Scientist: Let me set out the two chains. The target is an ester cyclase from bacteria, possibly one domain of a longer protein, and the binder is a nanobody.

Target sequence: MTSYFKAIRSAFDDRSIRRGIIIAEGQLVACQTWIEGTFVREFTMSPAGPLPPNGRRVIFDLINIFRFDDQGRLVEEWVRTDYRSFLRQLGAEGR

Starting nanobody sequence: QVQLQESGGGLVQPGGSLRLSCAASGTTLSKNLVGWYRQAPGKERELVASILSDGNTNYAESVEGRFTISRDNVKNTLYLQMNSLKPEDTAMYYCRDFTRNSWGQGTQVTVSS

Backbone model:
């Protein structure tokens, strides 16, 4: 778990997360999310395997659904995105 | 709750084969991006192979042609067929459901002469 987060920090500079629409019902939260970063070092944990940097600004446009328990802890999540678009931005399209 | 259970690791000689399995509950692997990672001692965890919901696959360059990712949608199980194993493939192998951001506990693969 920490390895993946460390890999993200190691591969991307100028990272940011922005939320858009947020909808809550009971213990569920759904939101729009943009995750950005500049791809400047090798990303070993990419969904296409280790990838060399390409210097591009990557913008990850995704929908999150989060479920929290009675104590406010995150206990489940669903993440949906256009993975083909993400892989294209990383330089891995067509693999 | 998502549970991912790996199995099939072990000790094998160079040139041998192993098939890893990842049985899933609480998630539907066929609808998600799922894959296999590995981590050798002292090295960063790396993606070995992934399969998208539409069936498209990706492989790390170091394993392409030797490893095959697949899934059985009826059994809700992800597989990694590992052929022509090399000592460099020695690592703990982890199943991941990217959509659910969930990991298995890992299964050890050791390739030694």
């Amino acid at each position: 778990m920490t390895s993946y987060f460390k890999a993200i920090r190691s591969a991307f500079d100028d990272r940011s997360i922005r939320r858009g629409i947020i909808i809550a019902e009971g213990q569920l939260v759904a939101c729009q999310t943009w995750i950005e970063g500049t791809f400047v070092r090798e990303f070993t944990m990419s969904p296409a395997g280790p990838l060399p940097p390409n210097g591009r600004r990557v913008i990850f446009d995704l929908i999150n659904i989060f479920r929290f328990d009675d104590q406010g802890r995150l206990v489940e999540e669903w993440v949906r995105t256009d993975y083909r678009s993400f892989l294209r931005q990383l330089g891995a399209e067509g693999r | 709750q998502v549970q991912l259970q790996e199995s099939g690791g072990g000790l094998v000689q160079p040139g041998g084969s192993l098939r890893l399995s990842c049985a899933a509950s609480g998630t539907t692997l066929s609808k998600n991006l799922v894959g296999w990672y590995r981590q050798a001692p002292g090295k960063e965890r790396e993606l070995v192979a992934s399969i998208l919901s539409d069936g498209n696959t990706n492989y790390a360059e170091s394993v392409e042609g030797r490893f095959t990712i697949s899934r059985d949608n009826v059994k809700n199980t992800l597989y990694l067929q590992m052929n022509s194993l090399k000592p460099e493939d020695t690592a703990m192998y982890y199943c991941r459901d990217f959509t659910r951001n969930s990991w298995g506990q890992g299964t050890q693969v050791t390739v030694s002469s």

How does the starting design sit?

Colleague: Keep in mind that the complexes are modelled, and that binding is judged from those models and the scores of their interfaces, not measured. Numbering simply runs along each chain.

In the model, the nanobody grips a loop of the target, T44 to P50, and the neighbouring strand, E76 to R80. Its framework residues Y37, E44, R45, E46 and L47 lie along the loop, and L47 pairs backbone to backbone with T44. In CDR1, N32 hydrogen-bonds to R80, while L33 rests against P47 and Y83. In CDR2, the S50 side chain hydrogen-bonds to the backbone of P47, and N58 touches A48. In CDR3, R96 lies against Y4 and F98 against P47. T99 pairs with V79 through the backbone, R100 forms a salt bridge with E76, and N101 hydrogen-bonds to E77.

Scientist: That is the current lead, then. The first step makes two replacements, L to Y at position 33 and F to R at position 98. Is this variant predicted to strengthen or weaken binding?

Colleague: Predicted to weaken it, by a wide margin, so the lead stays. L33 and F98 both sit against the target's P47, but the model finds no dependable placement for the variant, so its new contacts can't be read. A likely factor is R98, which brings a charge to a spot where a greasy ring was resting on proline. The two changes come together, so neither can be blamed alone.

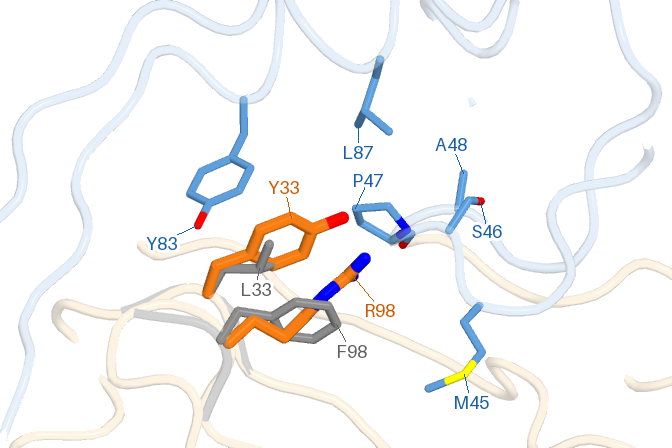
L to Y at position 33 and F to R at position 98, laid onto the earlier design's pose near target residues P47 and Y83, with old side chains gray, new ones orange and the target blue. These views use one predicted model apiece and draw its polar contacts as dashes; only those that persist from model to model count as bonds in the text.

Scientist: The next step again has L to Y at position 33, now with N to V at position 58. Is binding better after this, or not?

Colleague: Not. It's predicted to be far worse, and the lead is unchanged. In the lead, L33 touches P47 and Y83, and N58 touches A48. The variant has no reliable pose to compare. Y33 adds a polar hydroxyl and extra length to a snug greasy contact, which may be part of the trouble, but V58 changes at the same time.

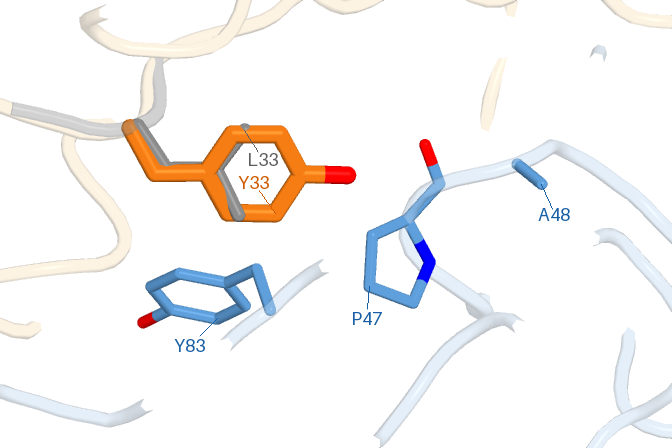
L to Y at position 33, laid onto the earlier design's pose near target residues P47, A48 and Y83.

Scientist: Now CDR3 of the same lead: F to I at position 98 and T to P at position 99. Does binding survive intact?

Colleague: No, it is predicted to weaken greatly, and the pair is dropped. F98 covers P47, and T99 pairs with V79 through its backbone. Proline has no backbone N-H to offer a hydrogen bond and it stiffens the chain, so P99 could well disturb that pairing. I98 might do harm too, and this step can't separate them.

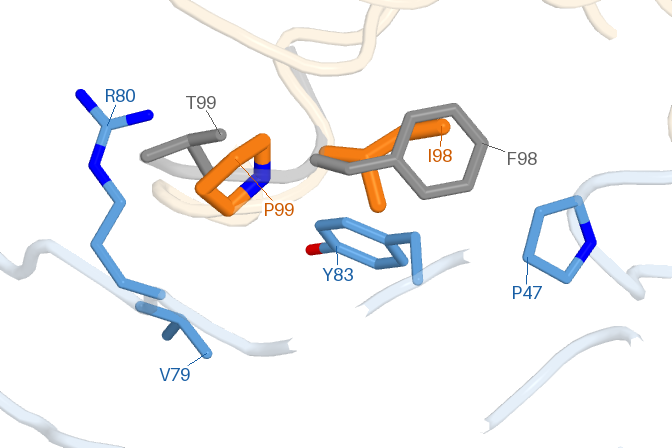
F to I at position 98 and T to P at position 99, laid onto the earlier design's pose near target residues P47, V79, R80 and Y83.

Scientist: The next pair is N to H at position 32 and N to D at position 101. Does it improve complementarity at the interface with the target?

Colleague: No, predicted binding worsens, plainly though not drastically. The lead stays. N32 had a hydrogen bond to the target's R80, and H32 hardly reaches it. N101 had one to E77, and D101 instead places a negative charge beside that negative residue. Repulsion there is a reasonable suspect, with the weaker hold on R80 possibly adding to it.

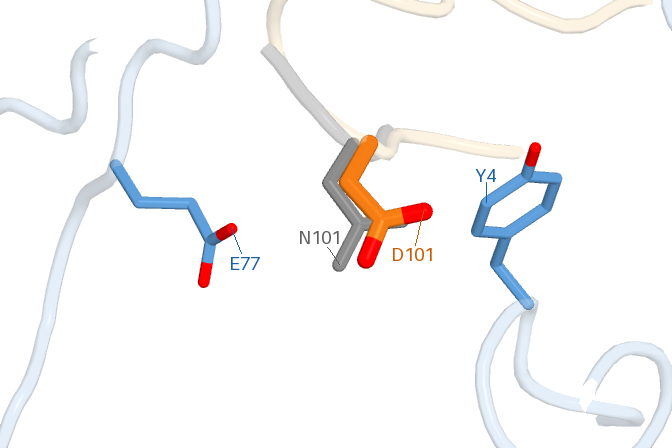
N to D at position 101, near target residues Y4 and E77.

Scientist: Back to CDR2 and CDR3 together, with N to Y at position 58 and F to I at position 98. If we introduced both, should we expect the binder to improve?

Colleague: No, expect a large decline on these predictions, and no change of lead. N58 touches A48 and F98 touches P47, but the variant's own placement is too uncertain to show what replaces those contacts. Y58 is much bulkier than N58 and may not fit beside A48. Then again, I98 is also in the earlier CDR3 pair that fared badly.

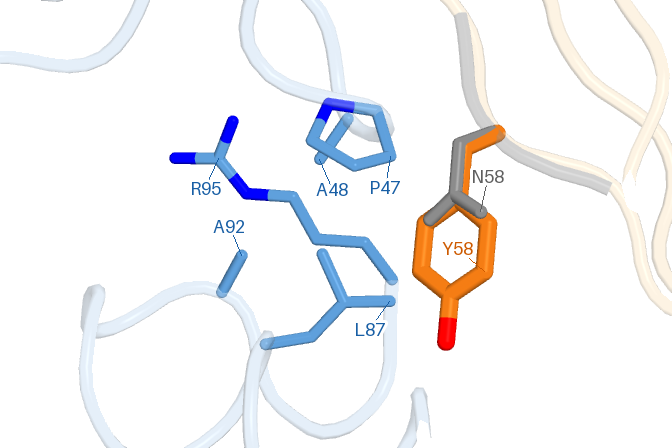
N to Y at position 58, laid onto the earlier design's pose near target residues P47, A48, L87, A92 and R95.

Scientist: Then here is F to I at position 98 by itself, on the same lead. Is it predicted to strengthen or weaken binding?

Colleague: Predicted to weaken it, again by a wide margin, and the lead holds. This isolates the position: losing F98 is enough to undo the modelled complex, with no trustworthy pose left. Isoleucine is still greasy, so greasiness alone doesn't seem to suffice against P47. The flat aromatic ring probably matters. It also means the two earlier pairs containing I98 say little about their partners, P99 and Y58.

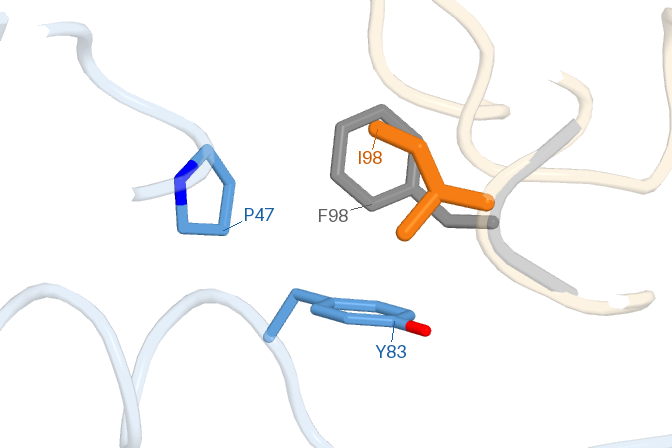
F to I at position 98, laid onto the earlier design's pose near target residues P47 and Y83.

Scientist: Next come three replacements together: N to D at position 32, N to I at position 58 and R to F at position 96. Is binding better after them, or not?

Colleague: Better, yes, as predicted, and all three carry forward into a new current lead. D32 now forms a salt bridge with R80 where N32 had a hydrogen bond. I58 touches R95 as well as A48. F96 stays against Y4, as R96 did, and nearby F98 also reaches Y4 while N101 reaches F5. An aromatic residue suits a tyrosine neighbour, which may help, but the gain belongs to the trio.

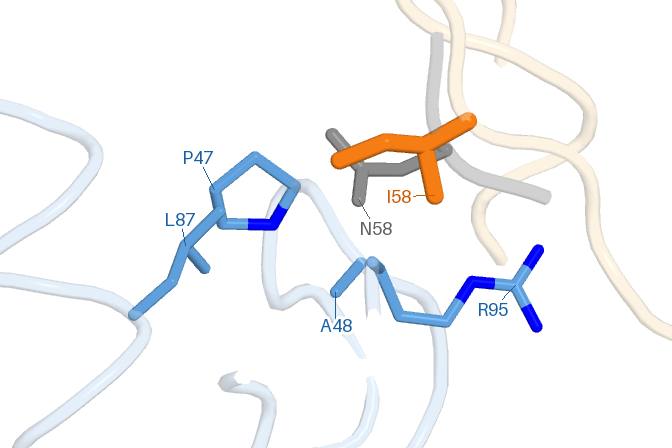
N to I at position 58, near target residues P47, A48, L87 and R95.

Scientist: On that new lead, Y to S at position 59 in CDR2. Does binding survive intact?

Colleague: Yes, intact: predicted binding is about the same. It isn't an improvement, so Y59 stays. Y59 has no steady contact with the target, and S59 only grazes R95. With so little resting on this side chain, there is probably little to lose by shrinking it.

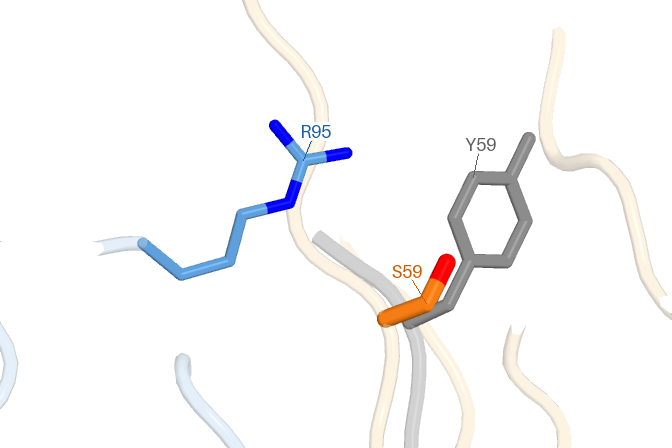
Y to S at position 59, near target residue R95.

Scientist: Another in CDR2: N to D at position 56. Does it improve complementarity at the interface with the target?

Colleague: No, predicted binding is essentially unchanged, and N56 is kept. That is instructive, because the contact looks better on paper. N56 merely brushes R84, whereas D56 forms a salt bridge with it. Charged groups must give up water to pair, so a new salt bridge can bring little net gain, and that may be the case here.

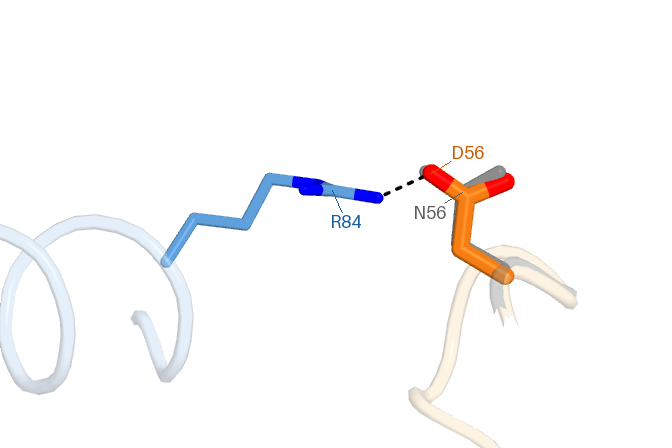
N to D at position 56, near target residue R84.

Scientist: Three at once on the same lead: L to T at position 33, S to G at position 50 and F to A at position 96. If we introduced them, should we expect the binder to improve?

Colleague: No, expect a steep decline in predicted binding, and the lead stays. In this lead L33 lies against Y83, S50 hydrogen-bonds to the backbone of P47, and F96 covers Y4. All three replacements are smaller, and G50 has no side chain with which to make that bond. Lost contact is the likely theme, though the variant has no dependable pose and the shares can't be divided.

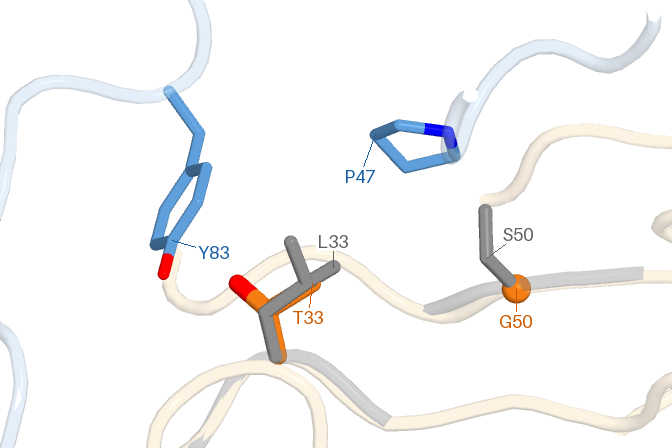
L to T at position 33 and S to G at position 50, laid onto the earlier design's pose near target residues P47 and Y83.

Scientist: Then D to V at position 32 with S to N at position 50. Is this variant predicted to strengthen or weaken binding?

Colleague: Predicted to weaken it, severely, so neither is kept. D32 has its salt bridge with R80, and V32 has no charge to offer in return. S50 bonds to the backbone of P47. N50 is polar too, but larger, and may crowd that place. Without a clear pose, the contacts don't say which change matters more.

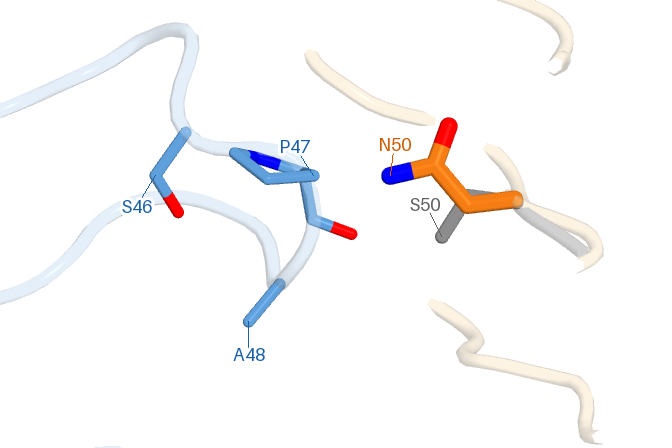
S to N at position 50, laid onto the earlier design's pose near target residues S46, P47 and A48.

Scientist: Another triple, on the same lead: L to D at position 33, T to D at position 99 and N to I at position 101. Is binding better after it, or not?

Colleague: Not. It's predicted to be far worse, and the lead is untouched. L33 meets Y83, T99 pairs with V79, and N101 bonds to E77 while also touching F5. D33 would put a charge where a greasy side chain sits, and I101 can't hydrogen-bond through its side chain. Either could contribute. The model gives no firm placement to decide between them.

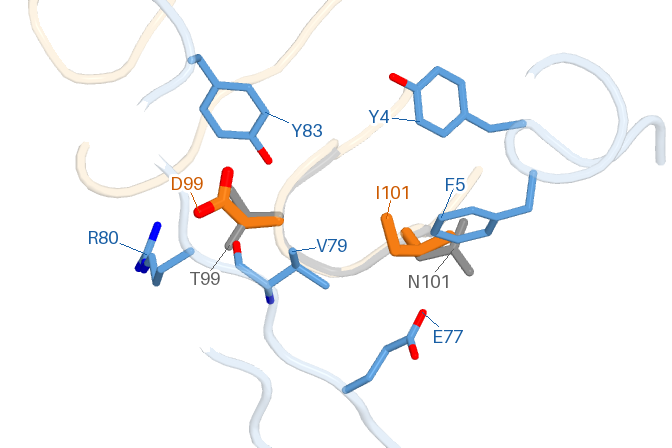
T to D at position 99 and N to I at position 101, laid onto the earlier design's pose near target residues Y4, F5, E77, V79, R80 and Y83.

Scientist: Position 58 again, now a single replacement from the lead's isoleucine: I to Q. Does binding survive intact?

Colleague: Yes, and it improves, as predicted. Q58 carries forward in a new current lead. I58 had only touched A48 and R95, while the Q58 side chain hydrogen-bonds to the backbone of R95. R45 and E46 also regain contacts with T44, and E46 with P50. Against that, D32 loses its salt bridge with R80, and K31 and T99 lose contacts there too. A polar side chain probably suits this exposed backbone better than a greasy one, and the R80 salt bridge evidently isn't essential to the gain.

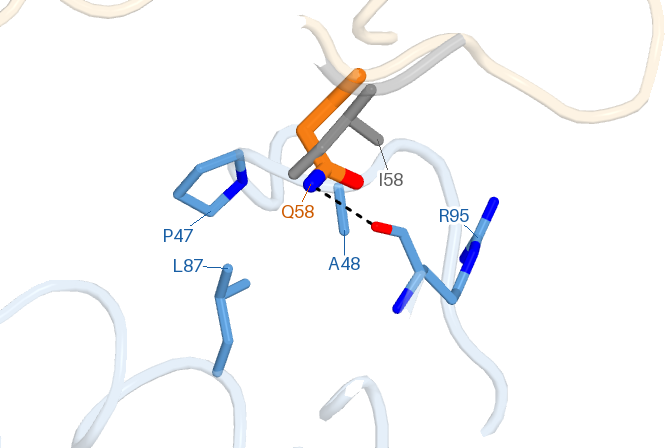
I to Q at position 58, near target residues P47, A48, L87 and R95.

Scientist: On the Q58 lead, L to F at position 33 and Y to W at position 59. Does the pair improve complementarity at the interface with the target?

Colleague: Yes, predicted binding improves, and both become part of the current lead. L33 was touching only Y83, and F33 reaches P47 as well. W59, like Y59, makes only fleeting contact with A48 and R95. Around them, L47 and Q58 now touch A48, and L52 touches Y83. The larger greasy ring at 33 is the more plausible source of the gain, but W59 comes with it, so that isn't proven.

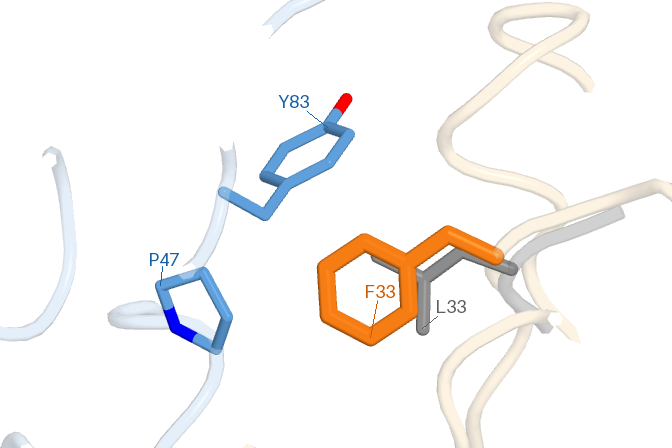
L to F at position 33, near target residues P47 and Y83.

Scientist: Now a like-for-like charge in CDR3: R to K at position 100. If we introduced it, should we expect the binder to improve?

Colleague: No, expect a large decline on the predictions. R100 stays. It does three jobs: a salt bridge with E76, a side-chain hydrogen bond to the backbone of E77, and contact with W78. Lysine keeps the positive charge but has fewer N-H groups and no flat head, so it probably can't do all of that at once. This replacement stands alone, so the loss is its own.

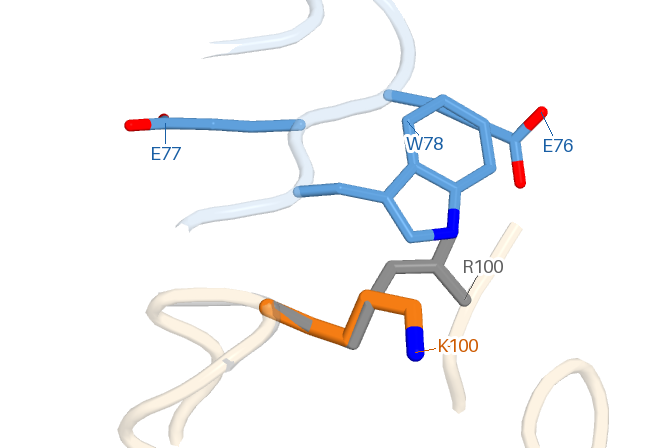
R to K at position 100, laid onto the earlier design's pose near target residues E76, E77 and W78.

Scientist: Three together again: F to T at position 33, F to S at position 98 and T to S at position 99. Is this variant predicted to strengthen or weaken binding?

Colleague: Predicted to weaken it, very strongly, and the lead stands. F33 covers P47 and Y83, and F98 covers Y4 and P47. Both rings give way to small polar side chains, which is probably costly. S99 is the mildest change, since T99 works here through its backbone, but its own effect remains hidden in the group.

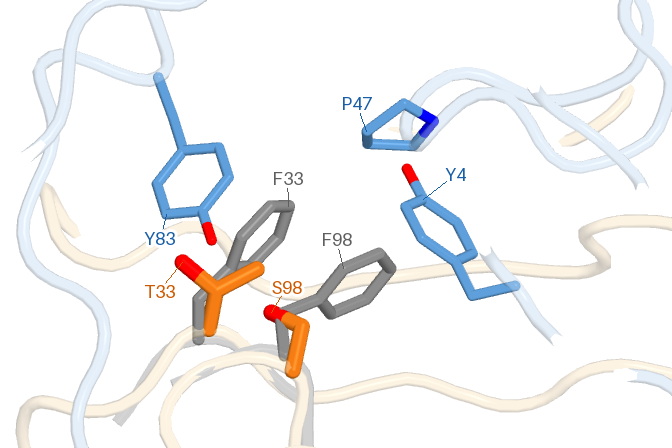
F to T at position 33 and F to S at position 98, laid onto the earlier design's pose near target residues Y4, P47 and Y83.

Scientist: Position 56 once more, this time N to R. Is binding better after it, or not?

Colleague: Not better; predicted binding is about unchanged, so N56 remains. R56 lies against the target's R84, positive beside positive, and the neighbouring D54 loses its salt bridge with R84. One would expect a penalty, yet none appears. With D56 also neutral, this edge seems tolerant, though the contacts don't explain why.

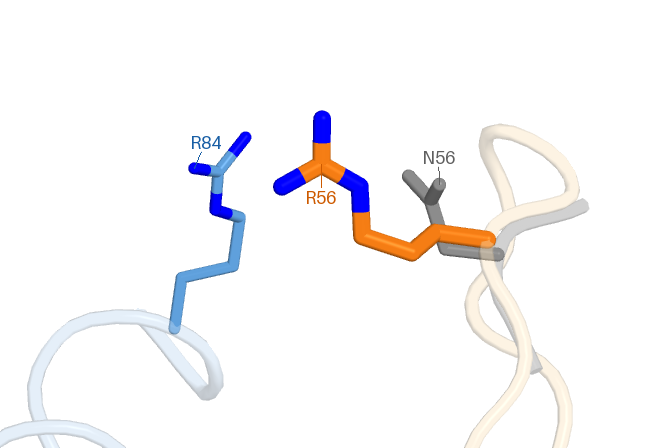
N to R at position 56, near target residue R84.

Scientist: And N to H at position 101, alone. Does binding survive intact?

Colleague: Yes, intact, with predicted binding about the same. Being no better, it isn't carried forward. N101 hydrogen-bonds to E77, and H101 keeps that bond while also touching F5. Holding on to the polar link is probably what makes the swap harmless.

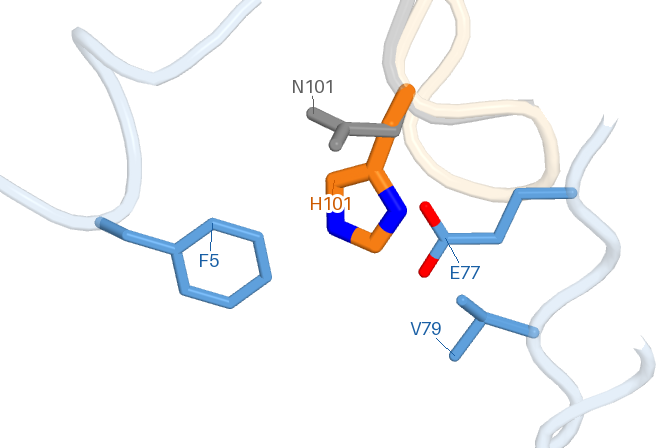
N to H at position 101, near target residues F5, E77 and V79.

Scientist: Next, F to L at position 33, D to R at position 54 and Q to Y at position 58, all on the current lead. Do they improve complementarity at the interface with the target?

Colleague: No, predicted binding worsens by a wide margin, and all three are dropped. L33 still touches P47 and Y83, and Y58 even adds contacts with E93 and G94. D32 regains its salt bridge with R80. But R54 swaps a salt bridge with R84 for like charges side by side, and E44, R45 and E46 lose contacts with T44. The loosened framework may matter most, since losing the D54 salt bridge costs nothing visible in the R56 variant. The cause stays shared.

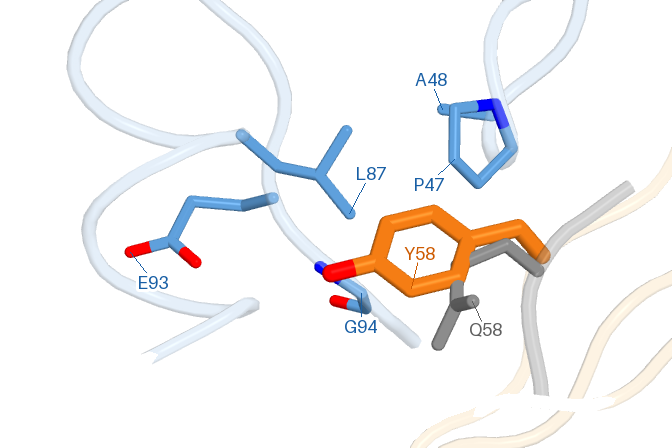
Q to Y at position 58, near target residues P47, A48, L87, E93 and G94.

Scientist: So where does that leave the design?

Colleague: With the lead that gained F33 and W59. Relative to the start it carries D32, F33, Q58, W59 and F96, and its binding is predicted to be far stronger.

Final nanobody sequence: QVQLQESGGGLVQPGGSLRLSCAASGTTLSKDFVGWYRQAPGKERELVASILSDGNTQWAESVEGRFTISRDNVKNTLYLQMNSLKPEDTAMYYCFDFTRNSWGQGTQVTVSS

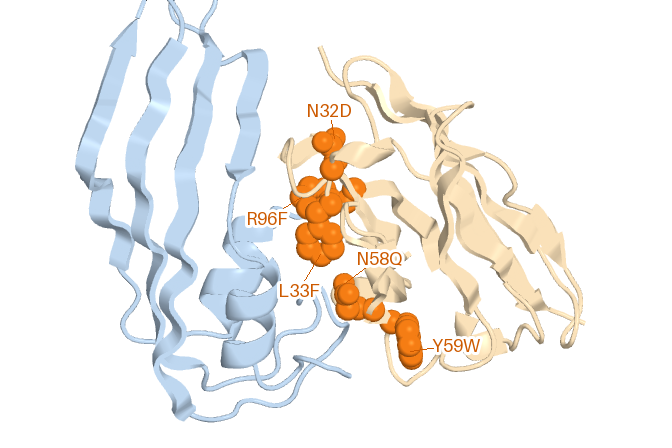
The whole final complex, with the target in pale blue, the binder in pale orange and the side chains that differ from the start as orange spheres.

Scientist: What does this target want from a binder, then?

Colleague: The predictions favor aromatic residues against its greasy patch. F98, on P47 and Y4, is the clearest case: isoleucine alone undoes it, and arginine and serine fail in company. At 33, a large greasy side chain seems best, with phenylalanine in the final design. Tyrosine, threonine and aspartate there appear only in failing groups, so avoid them with some caution. F96 against Y4 looks favorable, but is never tested alone.

The acidic strand wants R100, and lysine is no substitute. Next to it, N101 needs to keep a polar link to E77. Histidine manages that, while aspartate and isoleucine sit in losing groups. Keep T99 and S50 too, since every variant containing a change at either does far worse, though always with other changes present.

At 58, glutamine is favored over isoleucine. Valine and tyrosine there are found only in declining combinations. The framework's hold on T44 to P50 is worth protecting, and D54 facing R84 is a sensible charge match.

Positions 56 and 59 look forgiving, so expect little from them. D32 can pair with R80, but binding is predicted to improve even when that salt bridge goes. That may be the broadest lesson: an extra charged contact counts for less here than well-placed rings, R100, and a loop held snugly along its length.